The target is a pyocin knob domain-containing protein from Collinsella stercoris.

Target sequence: MKANEQKISLNDLTKTGLYTAFSPDNAPSEVKGSWVTVINIVLAGNVNFRSQILWSNNAAYGAYLRNCSSGSWSEWMRL

Starting nanobody, numbered sequentially along the chain: QVQLVESGGGSVQAGGSLRLSCAASGRTFSTSLMAWFRQAPGKERENVAVISPSGYRTYYAESVKGRFTISRDNAKNTVYLQMNSLKPEDTAVYYCAANDDGYYITTDASDYPYWGQGTQVTVSS

This is the structural model for those sequences.
């Protein structure tokens, strides 16, 4: 069994894809304790430029967007 | 795809410190899960520490927790192991390992396709 299986940080999503996770690190605080779906997009193959769209399985919270530019993540913006 | 070269090993007295470095090949380092393993004579290779691609998540084997610190500098494509309060039981060959598809922590050596050649650490009493 792998150590820390299932717990991830959204900052560690380094490939374009669709991910699901329970209460991941670096998510909006409002979705703590819920399952989230994340679309992670790596621009031009460069992990220093990423966009993430996230929503919770709890419909009350809606969707969120953040961007990594030059290695720095913006705050989550509620959509 | 990843080439790993360890350095910084050597001999030290118990209670001393060493810092190991692992220089990695370029473009995939910042996307790789990085780990240190060690193998003492006559024993199975065991995980020592793991660090996630961004460095946000880390894991330590219970035997080294509080004494060793894993870190990474993605600008220099290097992962480090700071080893403090060394004990004779820490004597081993230390290996750097990488998983270029991993975004979650794993301590299972079979999950790491890339390995360095190792650096010897010897702790005398």
């Amino acid at each position: 069994m792998k150590a820390n299986e299932q717990k991830i940080s959204l900052n560690d999503l380094t490939k374009t894809g669709l991910y699901t996770a329970f209460s991941p690190d670096n998510a909006p605080s409002e979705v703590k304790g819920s399952w989230v779906t994340v679309i992670n997009i790596v621009l031009a193959g460069n992990v220093n430029f990423r966009s993430q769209i996230l929503w919770s399985n709890n419909a009350a919270y809606g969707a969120y967007l953040r961007n990594c530019s030059s290695g720095s993540w913006s705050e989550w913006m509620r959509l | 795809q990843v080439q790993l070269v360890e350095s910084g090993g050597g001999s030290v007295q118990a209670g001393g410190s060493l810092r190991l470095s692992c220089a990695a090949s370029g473009r995939t380092f910042s996307t790789s899960l990085m780990a240190w393993f060690r193998q003492a004579p006559g024993k199975e290779r065991e995980n020592v520490a793991v660090i996630s691609p961004s460095g946000y998540r880390t894991y330590y084997a219970e035997s080294v927790k509080g004494r060793f610190t894993i870190s990474r500098d993605n600008a220099k494509n290097t992962v480090y192991l700071q080893m403090n309060s060394l004990k004779p039981e820490d004597t081993a060959v230390y290996y750097c390992a990488a998983n270029d598809d991993g975004y979650y922590i794993t301590t299972d050596a079979s999950d790491y396709p890339y390995w360095g050649q190792g650096t010897q650490v010897t702790v005398s009493s």

Every structure here is computed, and every verdict on binding is a prediction drawn from a modelled interface, not a measurement.

## Design 1: position 55

Q: Suppose we pass over leucine in place of the nanobody's Gly55, in CDR2. Would we miss a better binder?

A: No, predicted binding falls steeply. Gly55 only grazes the target's Asp12, and with leucine no reliable complex emerges. Contacts explain little here; perhaps the loop needs glycine's backbone freedom. The starting design remains our reference, the best so far.

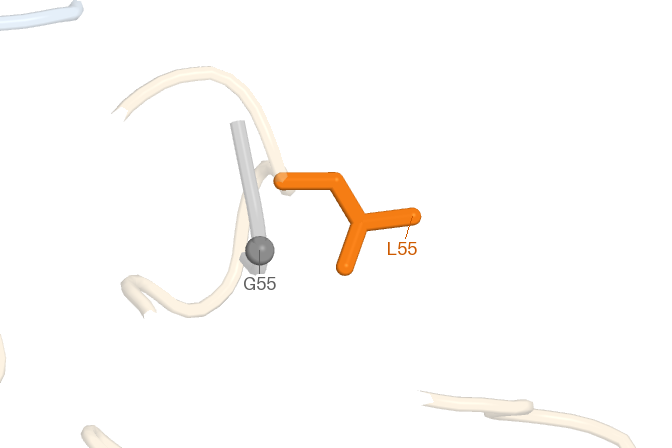
Leucine in place of Gly55, with the old residue gray and the new orange; target residues, blue in these close-ups, are too distant to appear here. Dashes in these pictures mark polar contacts in a single prediction; the text follows the consensus of the predictions, so the two can differ.

## Design 2: positions 56 and 105

Q: With lysine in place of Tyr56 in CDR2 and glutamate in place of Ile105 in CDR3, do we have a stronger binder?

A: No, it is predicted to be much weaker. Tyr56 rests against the target's Ser9, Asp25 and Asn26, while Ile105 just brushes target Ala3. The variant has no trustworthy pose, and we cannot divide the blame between its new charges.

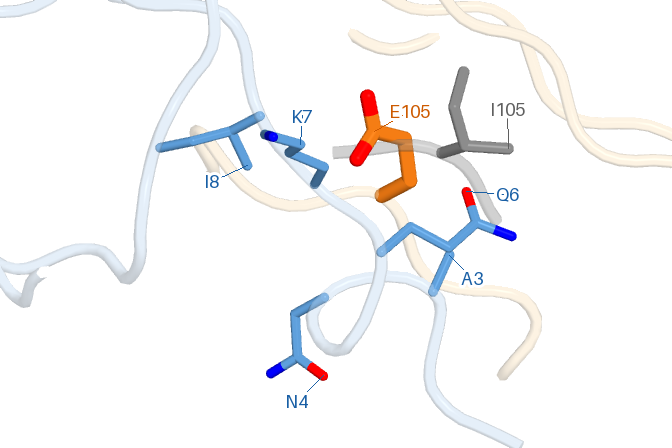
Glutamate in place of Ile105, with target Ala3, Asn4, Gln6, Lys7 and Ile8.

## Design 3: position 103

Q: Gain, loss or no change from phenylalanine in place of Tyr103, in CDR3?

A: Essentially no predicted change. Either ring lies against the target's Ile8, Asp12, Leu13 and Tyr19, so the hydroxyl seems dispensable on this largely hydrophobic patch. The binder's Tyr104 also picks up target Ile8, to no clear benefit. We keep the reference.

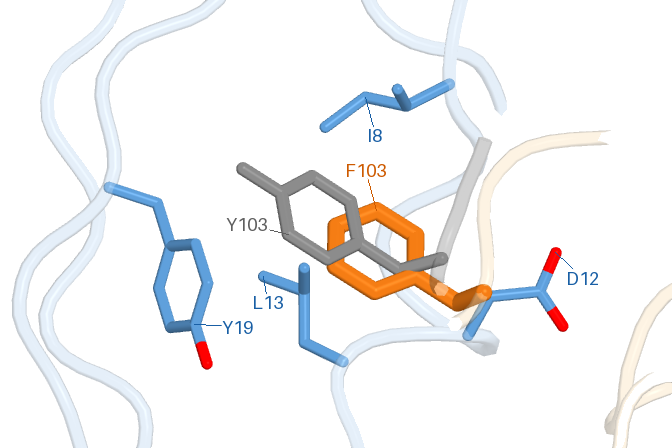
Phenylalanine in place of Tyr103, with target Ile8, Asp12, Leu13 and Tyr19.

## Design 4: positions 54 and 105

Q: Which way does affinity move with phenylalanine in place of Ser54 and arginine in place of Ile105?

A: Sharply downward, in the prediction. Ser54, in CDR2, touches target Asn11 and hydrogen-bonds to target Asp12 through both backbone and side chain. Phenylalanine cannot supply that side-chain bond, but the pose is uncertain and Arg105 may share responsibility.

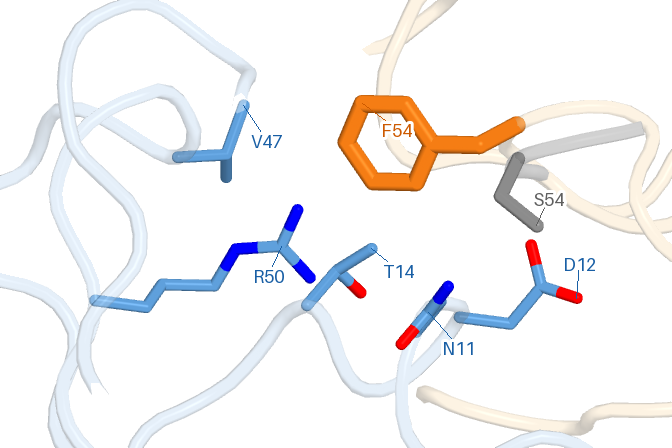
Phenylalanine in place of Ser54, with target Asn11, Asp12, Thr14, Val47 and Arg50.

## Design 5: positions 53 and 100

Q: Can anyone tell me whether arginine in place of Pro53 and tryptophan in place of Asp100 gain or lose affinity against the reference?

A: The pair is predicted to lose a great deal. Pro53, in CDR2, sits against target Asp12, and Asp100, in CDR3, scarcely reaches target Lys15. Arginine might look like a partner for the target's aspartate, yet no dependable pose appears, and neither replacement can be singled out.

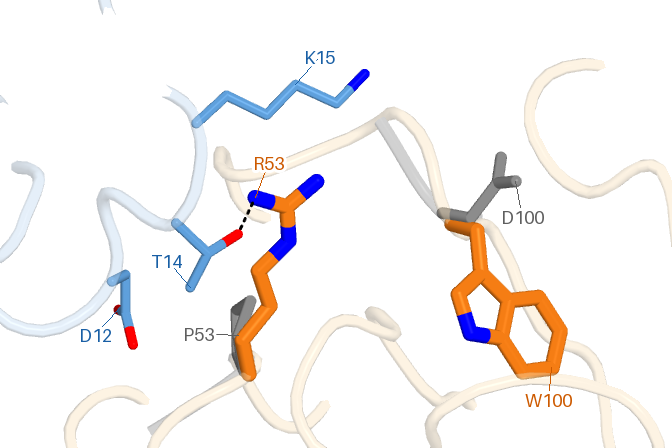
Arginine in place of Pro53 and tryptophan in place of Asp100, with target Asp12, Thr14 and Lys15.

## Design 6: positions 55 and 105

Q: What are arginine in place of Gly55 and phenylalanine in place of Ile105 likely to do to binding?

A: Diminish it greatly, the model predicts, with no settled pose. Both original residues make only glancing contact, with target Asp12 and Ala3 respectively. The result fits a need for glycine at 55, as in design 1, though Phe105 could also contribute.

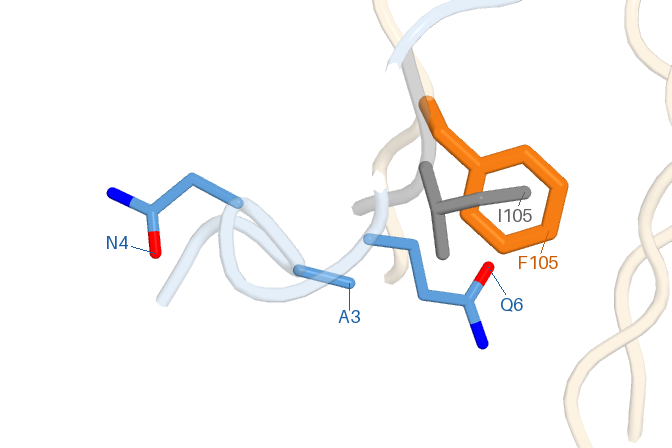
Phenylalanine in place of Ile105, with target Ala3, Asn4 and Gln6.

## Design 7: positions 52 and 101

Q: Would we miss a better binder by skipping leucine in place of Ser52 together with tyrosine in place of Asp101?

A: No, expected binding drops heavily. Ser52, in CDR2, hydrogen-bonds to target Asp12, and Asp101, in CDR3, forms a salt bridge with target Lys15. Leucine has no hydroxyl and tyrosine no charge, so either loss could explain the lack of a convincing pose.

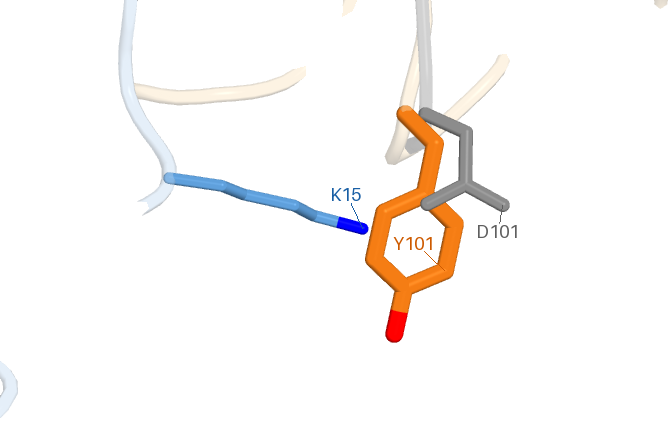
Tyrosine in place of Asp101, laid onto the earlier design's pose, with target Lys15.

## Design 8: position 56

Q: Does arginine in place of Tyr56, on its own, make a stronger binder?

A: No, it is predicted to be weaker. Tyrosine's packing against target Ser9, Asp25 and Asn26 gives way to an uncertain pose. Together with design 2, this suggests that a positive side chain suits the position poorly, despite the target's nearby aspartate.

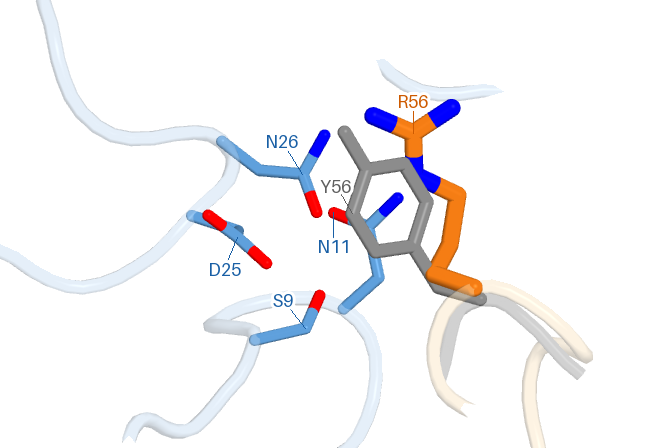
Arginine in place of Tyr56, with target Ser9, Asn11, Asp25 and Asn26.

## Design 9: position 54

Q: Is it gain, loss or no change for lysine in place of Ser54?

A: A large predicted loss, with no credible pose, and this time from position 54 alone. Lysine could in principle pair with target Asp12, but like phenylalanine it is far bigger than serine. The site probably needs a small side chain that hydrogen-bonds at close range.

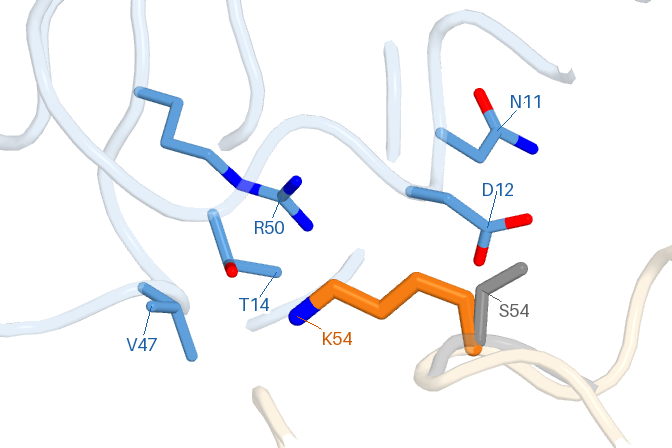
Lysine in place of Ser54, laid onto the earlier design's pose, with target Asn11, Asp12, Thr14, Val47 and Arg50.

## Design 10: position 103

Q: In which direction does asparagine in place of Tyr103 move affinity?

A: Far downward, by the computation, and the binder cannot be placed reliably. Small, polar asparagine presumably cannot cover the target's Ile8, Leu13 and Tyr19. Since phenylalanine is tolerated, the ring looks like the useful part. Our reference is still the starting design.

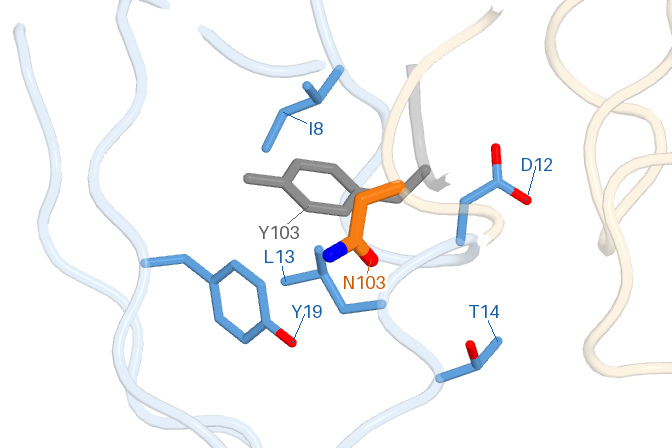
Asparagine in place of Tyr103, with target Ile8, Asp12, Leu13, Thr14 and Tyr19.

## Design 11: positions 56 and 57

Q: Who can tell me whether glutamate in place of Tyr56, with lysine in place of Arg57, loses or gains affinity?

A: It gains predicted affinity. Where tyrosine only packed, Glu56 hydrogen-bonds to target Ser9, Asn11 and Asn26, whose hydroxyl and amide groups suit a carboxylate. Lys57, also in CDR2, keeps arginine's hydrogen bond to the target's Lys7 backbone and its salt bridge with target Asp25. It still leans on target Ile8, but no longer on Lys7 or Ser9.

Elsewhere, the binder's Thr31 adds a backbone hydrogen bond to target Thr14, while its Asp101 loses the salt bridge to target Lys15. This design cannot separate the two replacements, and both enter the new reference.

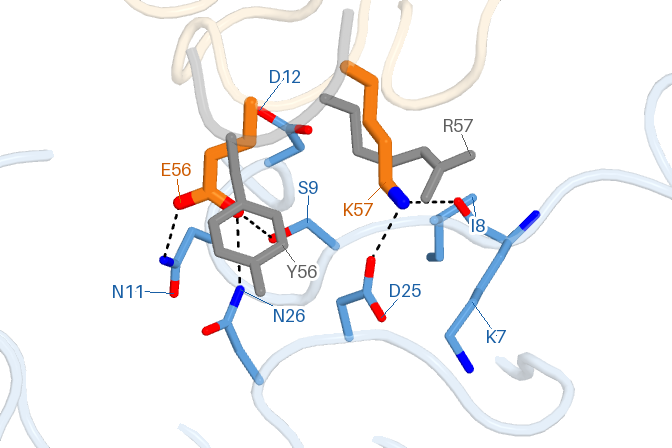
Glutamate in place of Tyr56 and lysine in place of Arg57, with target Lys7, Ile8, Ser9, Asn11, Asp25 and Asn26.

## Design 12: position 53

Q: What is tyrosine in place of Pro53 likely to do?

A: Enhance binding, according to the prediction. Proline merely touches target Asp12 and has no backbone NH to donate. Tyr53 makes a backbone hydrogen bond to that aspartate and lays its ring against target Thr14 and Val47, plausibly a good fit for their methyl groups.

In CDR1, Thr31 gives up its contacts with those two target residues, and Ser32 now hydrogen-bonds to target Thr14. The binder's Asp101 settles against target Lys15. Tyr53 joins the reference.

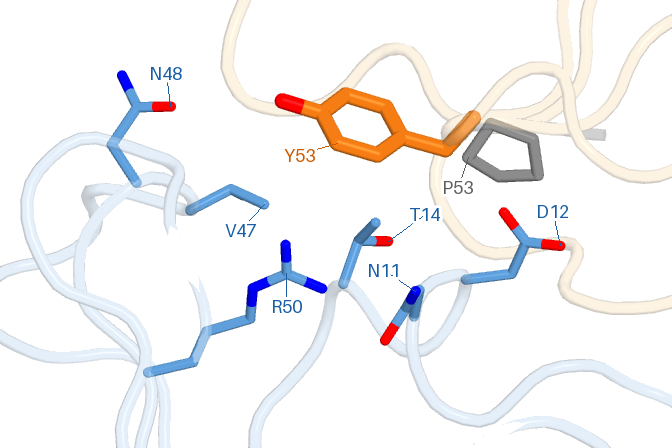
Tyrosine in place of Pro53, with target Asn11, Asp12, Thr14 and Val47.

## Design 13: position 105

Q: Say we leave out the design with alanine in place of Ile105. Are we missing a better binder?

A: No, predicted binding declines. In the current reference, Ile105 rests on target Met1 and hydrogen-bonds through its backbone to target Gln6. Alanine keeps the bond but loses the methionine contact, so hydrophobic reach appears to matter. Isoleucine stays.

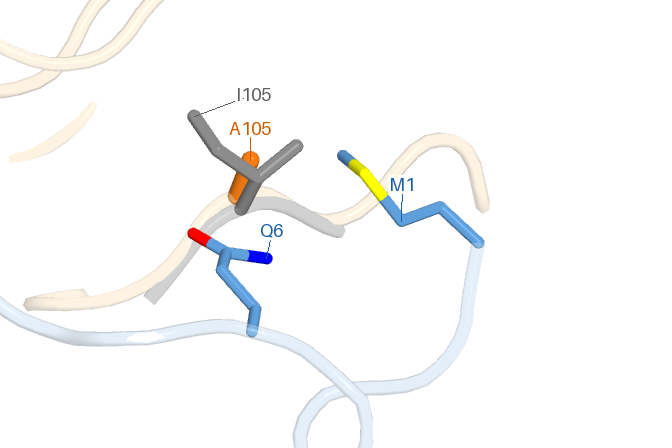
Alanine in place of Ile105, with target Met1 and Gln6.

## Design 14: position 56

Q: Is the binder stronger with tyrosine back in place of Glu56?

A: No, it is modelled as weaker. The ring lies against target Ser9 and Asp25, and glutamate's hydrogen bonds to target Ser9, Asn11 and Asn26 disappear. Because Lys57 is unchanged, this shows that Glu56 helps in its own right, and we keep it.

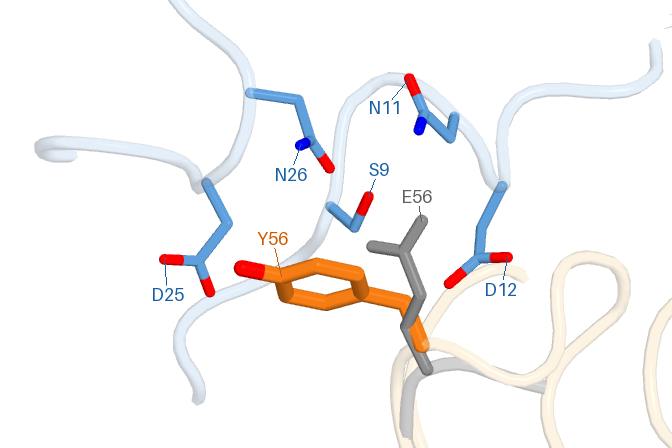
Tyrosine in place of Glu56, with target Ser9, Asn11, Asp25 and Asn26.

## Design 15: position 103

Q: In the present reference, does phenylalanine in place of Tyr103 bring gain, loss or no change?

A: No appreciable change is predicted. The ring still covers target Ile8, Asp12, Leu13 and Tyr19, so the remodelled CDR2 seems to create no need for the hydroxyl. The reference retains tyrosine.

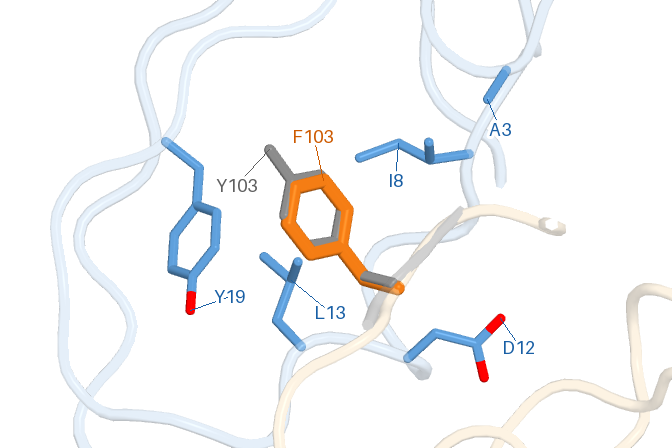
Phenylalanine in place of Tyr103, with target Ala3, Ile8, Asp12, Leu13 and Tyr19.

## Design 16: position 53

Q: Where does affinity go with lysine in place of Tyr53?

A: Steeply downward, the model predicts. Lysine keeps the backbone bond to target Asp12, touches Asp12 and Thr14, and hydrogen-bonds to the latter, but loses target Val47. The binder's Ser32 loses its bond to target Thr14, and its Ser54 loses contact with target Asn11. New contacts from binder Thr31 to target Val47 and binder Tyr59 to target Met1 do not compensate.

Lost ring packing alone seems insufficient as an explanation, since proline serves without it. Positive charge may be unwelcome here, which would also fit design 5.

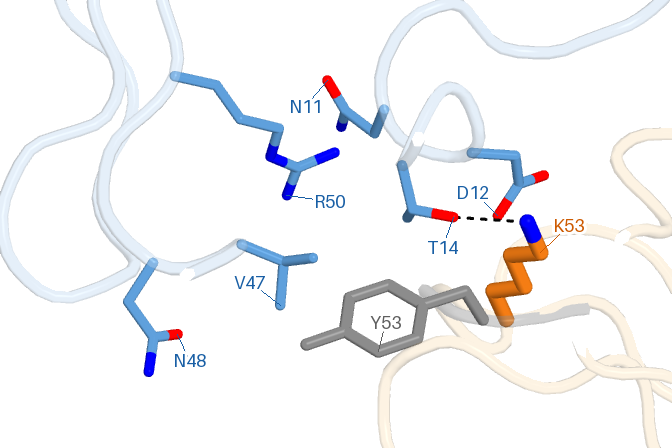
Lysine in place of Tyr53, with target Asn11, Asp12, Thr14, Val47 and Arg50.

## What this target asks of a binder

The best is design 12, carrying Tyr53, Glu56 and Lys57. It is predicted to bind far better than the start, with moderate confidence in its interface.

Final sequence: QVQLVESGGGSVQAGGSLRLSCAASGRTFSTSLMAWFRQAPGKERENVAVISYSGEKTYYAESVKGRFTISRDNAKNTVYLQMNSLKPEDTAVYYCAANDDGYYITTDASDYPYWGQGTQVTVSS

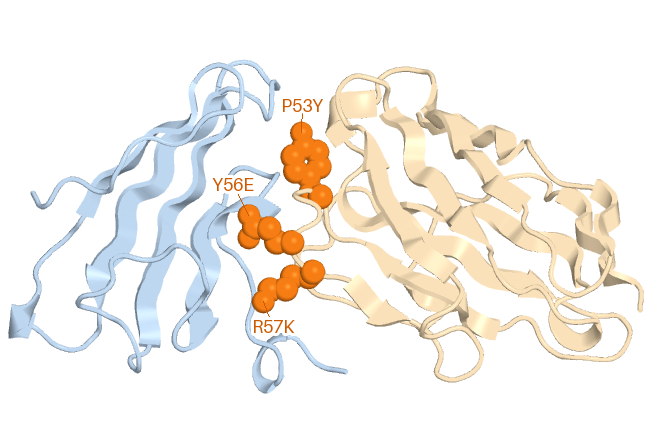
The whole final complex, with the target pale blue, the binder pale orange and the side chains that differ from the start as orange spheres.

The predictions favor a CDR2 gathered around target Asp12, with hydrogen bonds from Ser52, Ser54 and the backbone at 53. They favor tyrosine at 53 to cover target Thr14 and Val47, glycine at 55, and glutamate at 56 to accept hydrogen bonds from target Ser9, Asn11 and Asn26. At 57, lysine and arginine both reach target Asp25, and neither is shown to be superior.

In CDR3, they favor an aromatic ring at 103, with or without a hydroxyl, over target Ile8, Leu13 and Tyr19, and isoleucine at 105 to reach target Met1.

They argue against enlarging 54 or 55, placing positive charge at 53 or 56, and shrinking 103 or 105. An aspartate nearby on the target is not reason enough to add lysine or arginine.